# Mutating a nanobody against 3-oxoacyl-ACP reductase

Target, a 3-oxoacyl-ACP reductase from Actinomycetes: MYCLDKKQALVLCGTRGIGLGVARSLAGYGCVVTISGNDRARAKEVAQSLPGSDNRSFACDFRNSASVGDKVADTGPYDIVLLNSPGFDPGTIDELSSLQIQQAMELMLFSIQRTVEATLPAMKKNRWGRFIGITSSSLSTPVNGLAGSTIARSAVQSYLKLLANSVSQFGVTVNHVIPGKVDTDRLRSIDVAAAEESGKSVESIKNRTLEEIPLRRYGTPEDIGELVSFLASEKADYITGAGIRCDGGYMKSI

Starting nanobody: QVQLQESGGGLVQAGGSLRLSCTTSGQISGLIFKSWFRQAPGEEREFVGAINILDGELLYADSVKGRFTISRDNAKNTFYLQMNSLKTEDTAVYYCAALFLDGEDDSTKRYWGQGTQVTVSS

Folding the sequences together gives this model.
């Protein structure tokens, strides 16, 4: 199958949403999964809920990227690393201060860089490794209300490509998954809010969004988890430096 | 904490115009909607209009469509309700509101201003 049995996998921000779907998929394929989250008790509960008996967890605050790096170093080594990050607050470009840009970069780029710094030496020594990032369709079609995360994820995209170029000679691949509209608590909360602010049903709001998705459904965290598990496997040895859409056809660009 | 301050209310004759302002101060991270509501004496607070920060869409209650316009000046952290062709039934206390999404747990919370009185005389 994917030959993931007993691989050590780190899933950053693995307690909910896409991260949780990835953690479940990797554990289901036999990885020993370590979950990070902000709340130690919740992260432990989630890790215990995953398939397998050896899954682990730690808590860290992604707003302090050095702390993330330290925790990753203390809990490693890892073969497979999901380079995920927490969500950043919505805001428009004309309201985005320099401080908020700095905060988005700390949360989303520097946390990832610190994680790579902590994990890459063991992968080089073993001459095998997998970095898989999670980015967003906003990279190709920016969303006005997501200015901070759009800027930070653009930087992440470039960072991951350059990393791939530098580490491929060691048998380490670096890719990222580009989700579309994924059924998560965040998306649900936004849909509910829009319904309340318009007097329309949640179903009406959802149906409007579904018209923009050729497959006519939201993706699931499990859809993303399956792609990540493939990219983490030896079957994906020749795939590196890539951004791979998993979006139900949502993005219109080629 | 976010703080909302309305201004611009007052007495106006039917058919007239009035512009309300709402200045937002404090932490604005996580904002997904800026809204106007109103409450006439003895009635429940009702939605007037909103801007969806995520996509810029403007939303209006049917009773005010074509007469009221929402706009904003982000340099001043202020959004506006331009009320034209005012009717006596528009008399109410007008409240601005801000709806926030918590990036950590995806819960929402709405904050309210203290309100400004609009009175439309015949």
């Amino acid at each position: 199958m994917y030959c993931l049995d007993k691989k050590q996998a780190l899933v950053l921000c693995g307690t909910r949403g896409i991260g949780l779907g990835v953690a479940r998929s990797l554990a289901g394929y036999g990885c020993v999964v370590t979950i990070s989250g902000n709340d130690r008790a919740r992260a432990k509960e989630v890790a215990q809920s995953l398939p397998g008996s050896d899954n682990r967890s730690f808590a860290c605050d992604f707003r302090n990227s050095a702390s993330v790096g330290d925790k990753v170093a203390d809990t490693g080594p890892y073969d497979i690393v999901l380079l995920n990050s927490p969500g950043f607050d919505p805001g428009t470009i004309d309201e985005l201060s320099s401080l908020q840009i700095q905060q988005a970069m700390e949360l989303m780029l520097f946390s990832i860089q610190r994680t790579v710094e902590a994990t890459l030496p063991a992968m080089k020594k073993n001459r095998w490794g997998r970095f898989i990032g999670i980015t967003s369709s906003s990279l190709s079609t920016p969303v006005n209300g997501l200015a901070g995360s759009t800027i930070a994820r653009s930087a992440v995209q470039s960072y991951l490509k350059l990393l791939a170029n530098s580490v491929s000679q060691f048998g380490v691949t670096v890719n990222h998954v580009i989700p579309g509209k994924v059924d998560t608590d965040r998306l649900r909360s936004i849909d509910v809010a829009a319904a309340e602010e318009s007097g329309k049903s949640v179903e009406s709001i959802k149906n409007r969004t579904l018209e923009e998705i050729p497959l006519r459904r939201y993706g699931t965290p499990e859809d993303i988890g399956e792609l990540v598990s493939f990219l983490a496997s030896e079957k994906a040895d020749y795939i590196t430096g890539a951004g791979i859409r998993c979006d139900g056809g949502y993005m219109k660009s080629i | 904490q976010v703080q909302l301050q309305e201004s611009g209310g007052g007495l106006v004759q039917a058919g007239g115009s009035l512009r309300l302002s709402c200045t937002t101060s404090g932490q604005i991270s996580g904002l997904i909607f800026k809204s106007w509501f109103r409450q006439a004496p003895g009635e429940e607070r009702e939605f007037v209009g909103a801007i969806n920060i995520l996509d810029g869409e403007l939303l209006y209650a049917d009773s005010v469509k074509g007469r009221f316009t929402i706009s904003r000046d982000n340099a001043k952290n202020t959004f506006y309700l331009q009320m034209n062709s005012l009717k006596t039934e528009d008399t109410a206390v007008y409240y601005c509101a801000a709806l926030f999404l918590d990036g950590e747990d995806d819960s929402t919370k709405r904050y309210w201003g203290q309100g400004t009185q609009v009175t439309v005389s015949s």

The site had two main parts: a target loop around Pro90 leading into a helix at Asp94 and Glu95, and a helical stretch from Asp185 to Ser198. Target Arg16, Asn38 and Arg208 offered further polar contacts. Residues are numbered sequentially along each chain, not by an antibody scheme.

Each round mutated the best design so far, called the parent. The structures and binding effects, however plausible, were all computed rather than measured.

1. L59Y placed a tyrosine in CDR2, where Leu59 had rested against target Glu197 and Ser198. Incorporating it was predicted to leave affinity about the same, and the parent was kept. Tyr59 retained only the contact with Ser198, so the larger ring apparently found nothing extra to grip.

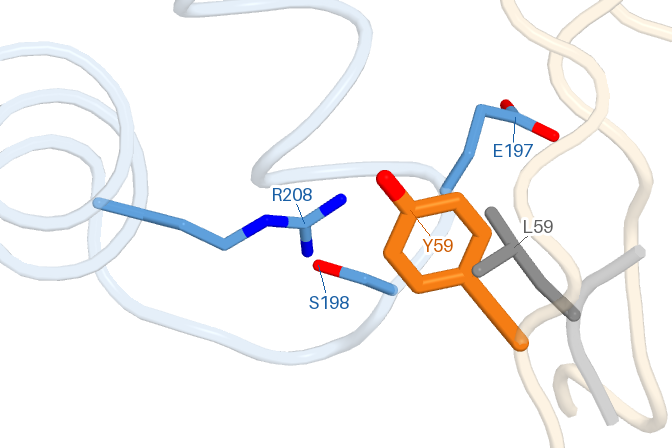
L59Y near target Glu197, Ser198 and Arg208, with the old side chain gray, the new one orange and target residues blue. Dashes in these pictures mark polar contacts in a single prediction; a bond that most other predictions lack is treated as absent in the text.

2. L59F exchanged the same leucine, beside target Glu197 and Ser198, for a ring without the hydroxyl. The computed outcome was a complex of much the same stability, so leucine stayed. Phe59 touched Ser198, while binder Ala50 picked up a contact with Glu197. Together, the two aromatic variants suggested a position that tolerated bulk without rewarding it.

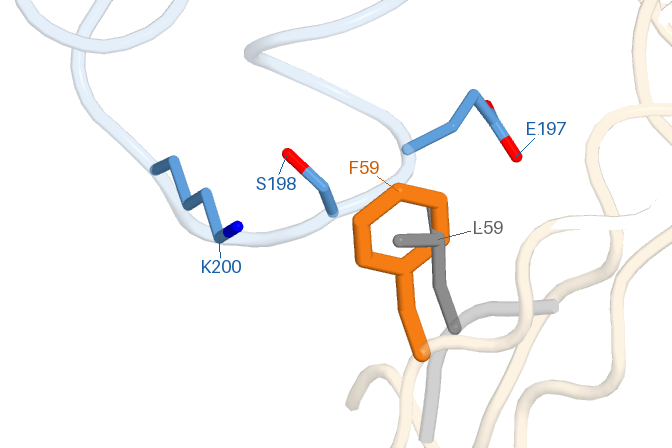
L59F with target Glu197, Ser198 and Lys200.

3. F33K put a lysine in place of Phe33, whose ring lay against target Ala193, Ala194 and Glu197. This CDR1 mutation weakened predicted binding and was dropped. The variant could not be placed reliably on the target, so its contacts were unknown. Although lysine could in principle pair with Glu197, it probably made a poor cover for the two alanines, whose small side chains left room for a broad nonpolar ring.

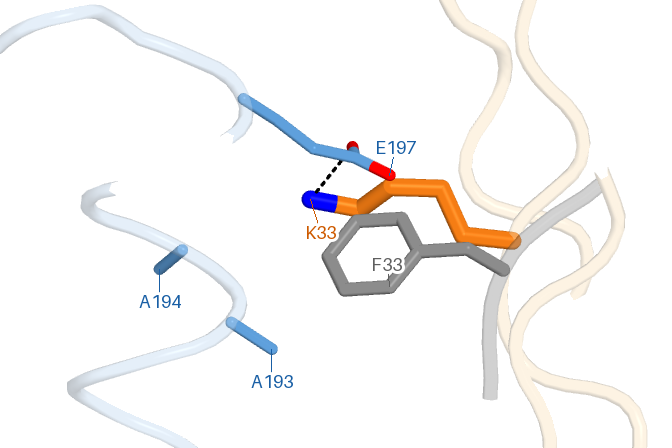
F33K with target Ala193, Ala194 and Glu197.

4. G30R and L54S were made together. Gly30 in CDR1 had only grazed target Asp89 and Pro90, whereas Leu54 in CDR2 nestled among target Pro90, Gly145 and Ile190. After the two mutations, modelled affinity was lower, and neither was kept. No dependable binding geometry emerged. Serine may have given up hydrophobic contact, or arginine may have crowded the target loop, but this round could not separate the two.

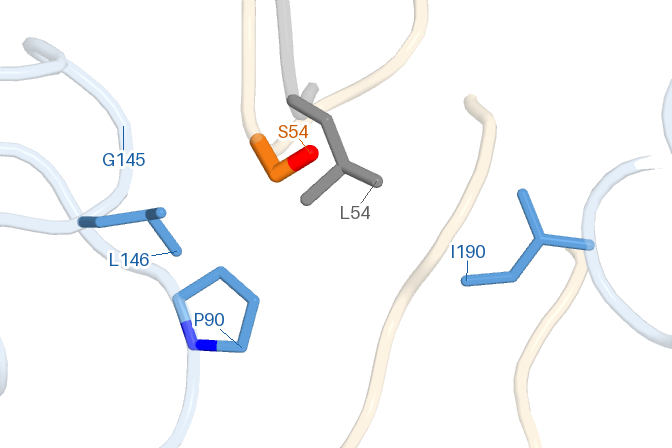
L54S with target Pro90, Gly145, Leu146 and Ile190.

5. S35K introduced a long, positive side chain in CDR1, where Ser35 had formed a hydrogen bond with target Glu197. Incorporating it was predicted to reduce affinity, so serine remained. The model left the variant's placement uncertain. One plausible reading was that lysine did not fit where serine already reached the glutamate: an opposite charge helps only if there is room for it.

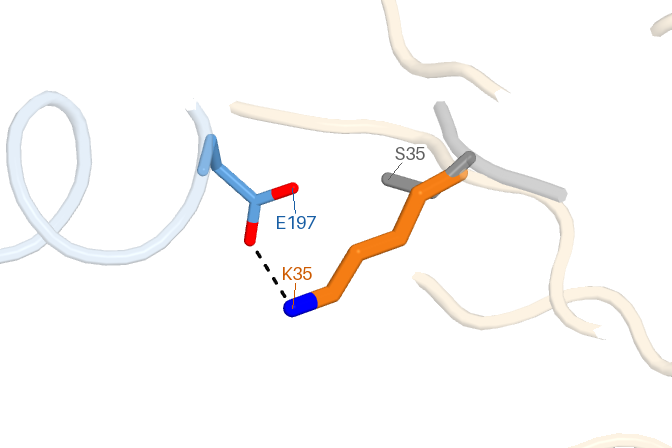
S35K with target Glu197.

6. L54T changed only the CDR2 leucine that touched target Pro90, Gly145 and Ile190. The predicted outcome was a less stable complex, and the parent stood. There was no trustworthy structure to inspect, but the shorter, more polar threonine probably could not span the nonpolar surface between Pro90 and Ile190. Loss of this leucine could therefore have contributed in round 4 as well.

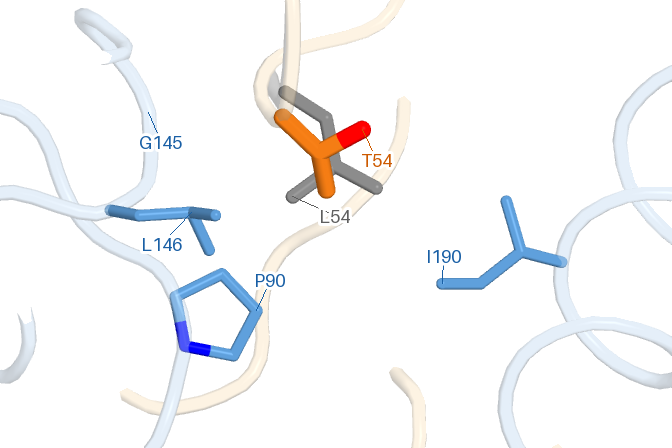
L54T with target Pro90, Gly145, Leu146 and Ile190.

7. L31F and T108L altered two lightly engaged positions. Leu31 in CDR1 had just brushed target Pro90, and Thr108 in CDR3 had no consistent target contact. This pair of mutations greatly strengthened predicted binding, and the variant became the parent. Phe31 still only skimmed Pro90, while Leu108 settled against target Ser189 and Ala193. Elsewhere, binder Leu54 gained contact with target Leu146, and binder Ser29 lost its packing against target Asp89 but gained a hydrogen bond to Gln100. Better coverage of the helix by Leu108 was a likely contributor, though neither mutation was tested alone.

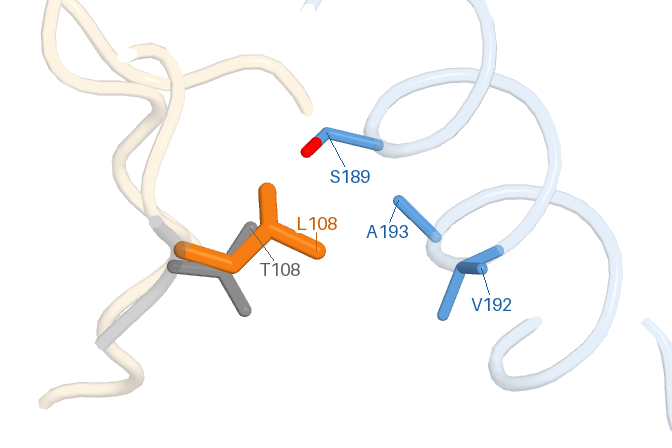
T108L with target Ser189, Val192 and Ala193.

8. G30E and F33L both changed CDR1. In the new parent, Gly30 shared a backbone-to-backbone hydrogen bond with target Pro90, and Phe33 still covered target Ala193, Ala194 and Glu197. After these mutations, computed affinity was far lower, and both were discarded. The bound arrangement could not be established with confidence. Glutamate may have disturbed the close backbone approach that glycine allowed, and leucine may have covered the helix less well than the ring. The latter would agree with round 3, but each mutation's share remained unknown.

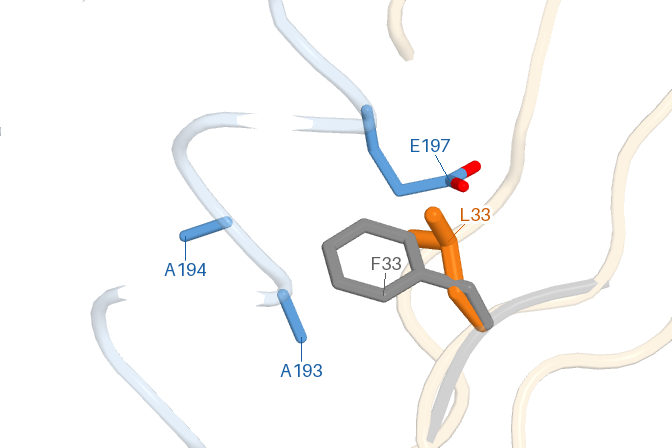
F33L, with the variant laid onto the parent's pose, beside target Ala193, Ala194 and Glu197.

9. S29I replaced the CDR1 serine that was hydrogen-bonded to target Gln100 with a branched, nonpolar residue. Incorporating it was predicted to boost affinity, and it was carried forward. Ile29 fitted among target Phe88, Asp89, Gly91, Glu95, Leu96 and Gln100. Filling this recess, lined partly by hydrophobic side chains, seemed to be worth more than the hydrogen bond it cost.

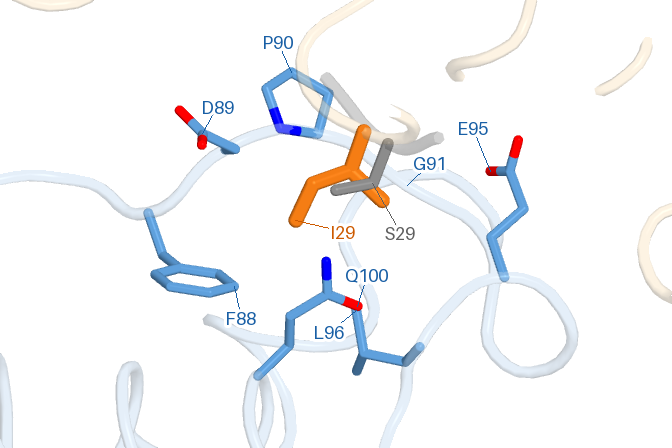
S29I with target Phe88, Asp89, Gly91, Glu95, Leu96 and Gln100.

10. G103L added a side chain in CDR3, where Gly103 had made only glancing contact with target Arg16. The modelled outcome was a more stable complex, and this variant became the parent. Leu103 lay against target Gly87, Phe88 and Arg186, and its backbone formed a hydrogen bond with Arg186. It probably helped by occupying space between the loop and the helix, bridging the two parts of the site.

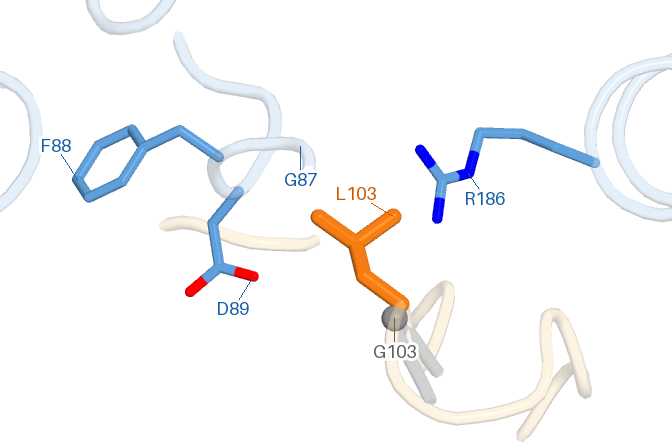
G103L with target Gly87, Phe88, Asp89 and Arg186.

11. E104S shortened and neutralized Glu104, which had a hydrogen bond to target Asn38. This CDR3 mutation left predicted binding essentially as it was and was not adopted. Ser104 lost the bond and made only faint contact with target Arg16. The bond apparently added little, as often happens when water can satisfy both partners about equally well.

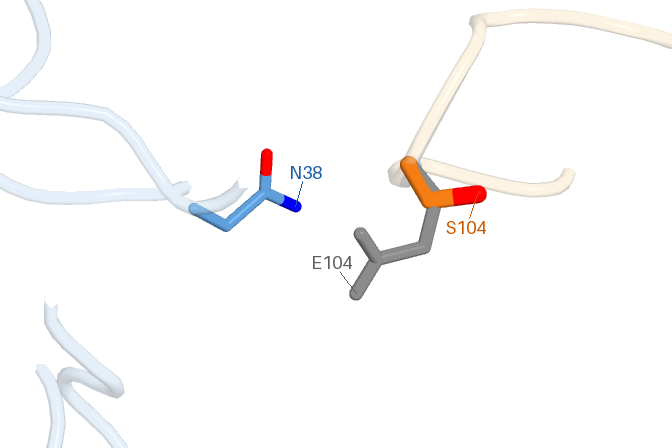
E104S with target Asn38.

12. I29S returned serine to the position where binder Ile29 touched target Phe88, Asp89, Gly91, Glu95, Leu96 and Gln100. After this reversal, expected affinity was lower, so isoleucine was retained. Ser29 engaged only Asp89, through packing and a hydrogen bond. This supported the inference from round 9, now with Leu103 present, that filling the recess mattered more than a polar contact.

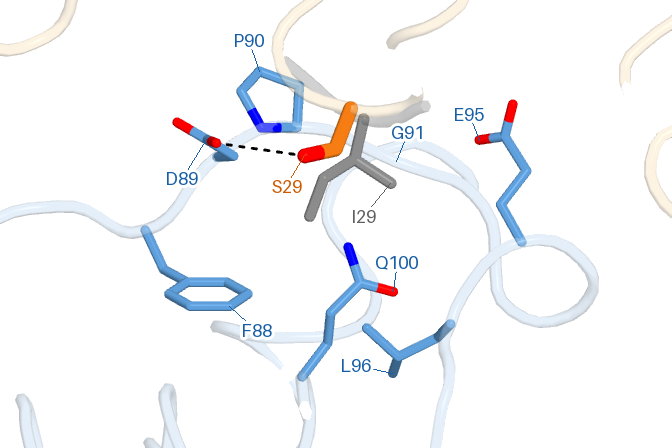
I29S with target Phe88, Asp89, Gly91, Glu95, Leu96 and Gln100.

13. S35D put an acidic residue in place of the CDR1 serine that was hydrogen-bonded to target Glu197. Incorporating it was predicted to make little difference to affinity, and the parent was kept. Asp35 sat close to the like-charged Glu197, so the contacts did not explain why it was tolerated. Set beside the lysine of round 5, although that was made in an earlier parent, it suggested that size mattered more here than charge.

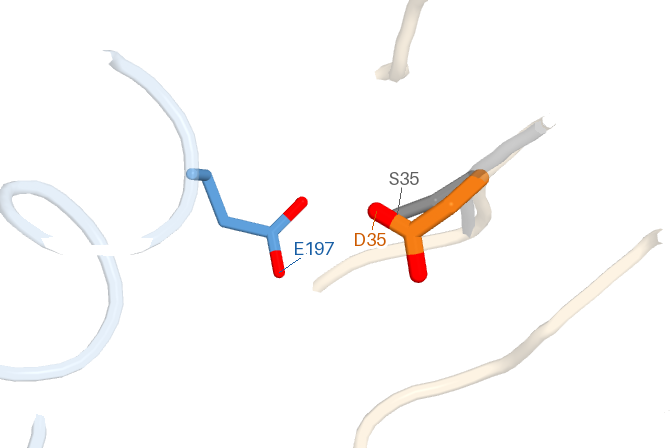
S35D with target Glu197.

14. D106R reversed a charge in CDR3. Asp106 had formed salt bridges with target Arg16 and Arg186, and rested against Arg186 and the like-charged Asp185. It also hydrogen-bonded to the backbone of Arg186 and, through its own backbone, to target Ser189. The computed outcome was a destabilized complex, and the mutation was rejected. Arg106 kept the packing and the Ser189 bond but lost the salt bridges and the bond to Arg186, while binder Leu103 also lost its hold on Arg186. A positive charge beside two target arginines probably unsettled this whole cluster.

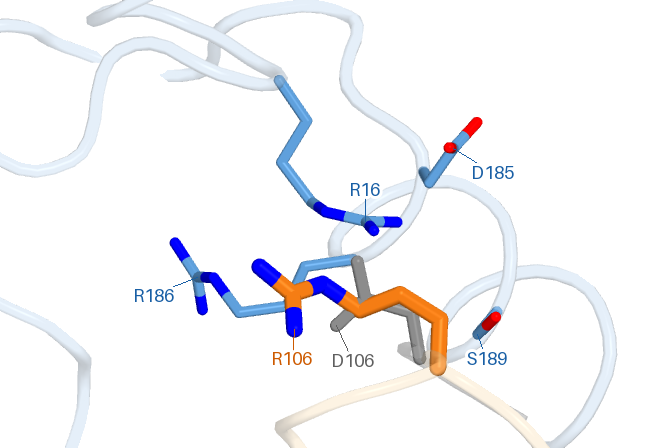
D106R with target Arg16, Asp185, Arg186 and Ser189.

The best design overall was the variant from round 10. It carried S29I, L31F, G103L and T108L, had a confidently modelled interface, and was predicted to bind far better than the starting nanobody.

Final nanobody: QVQLQESGGGLVQAGGSLRLSCTTSGQIIGFIFKSWFRQAPGEEREFVGAINILDGELLYADSVKGRFTISRDNAKNTFYLQMNSLKTEDTAVYYCAALFLDLEDDSLKRYWGQGTQVTVSS

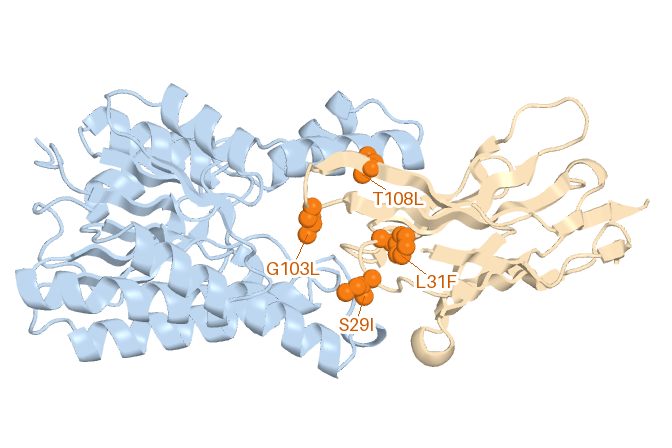
The whole final complex, with the target pale blue, the binder pale orange and the side chains that differ from the start as orange spheres.

Against this target, the predictions favored nonpolar side chains covering both parts of the site. These were binder Ile29 in the recess by target Phe88 and Leu96, binder Leu103 between target Phe88 and Arg186, binder Leu54 between target Pro90 and Ile190, and the ring of binder Phe33 over target Ala193 and Ala194. Binder Phe31 and Leu108 were favored as a pair, with the leucine lying along the target helix. Among the charged contacts tested, the clearest preference was for aspartate over arginine at binder position 106, facing target Arg16 and Arg186. Salt bridges from the binder to target Glu95, Glu197 and Arg208 were also present, but went untested.

In the binder, the predictions disfavored small polar residues at 29 and 54 and lysine at 33 or 35, with position 35 apparently needing a short side chain. Keeping Gly30 looked prudent, although it was only ever mutated alongside another residue. Positions 59 and 104 accepted the replacements tried, with no clear change in predicted binding.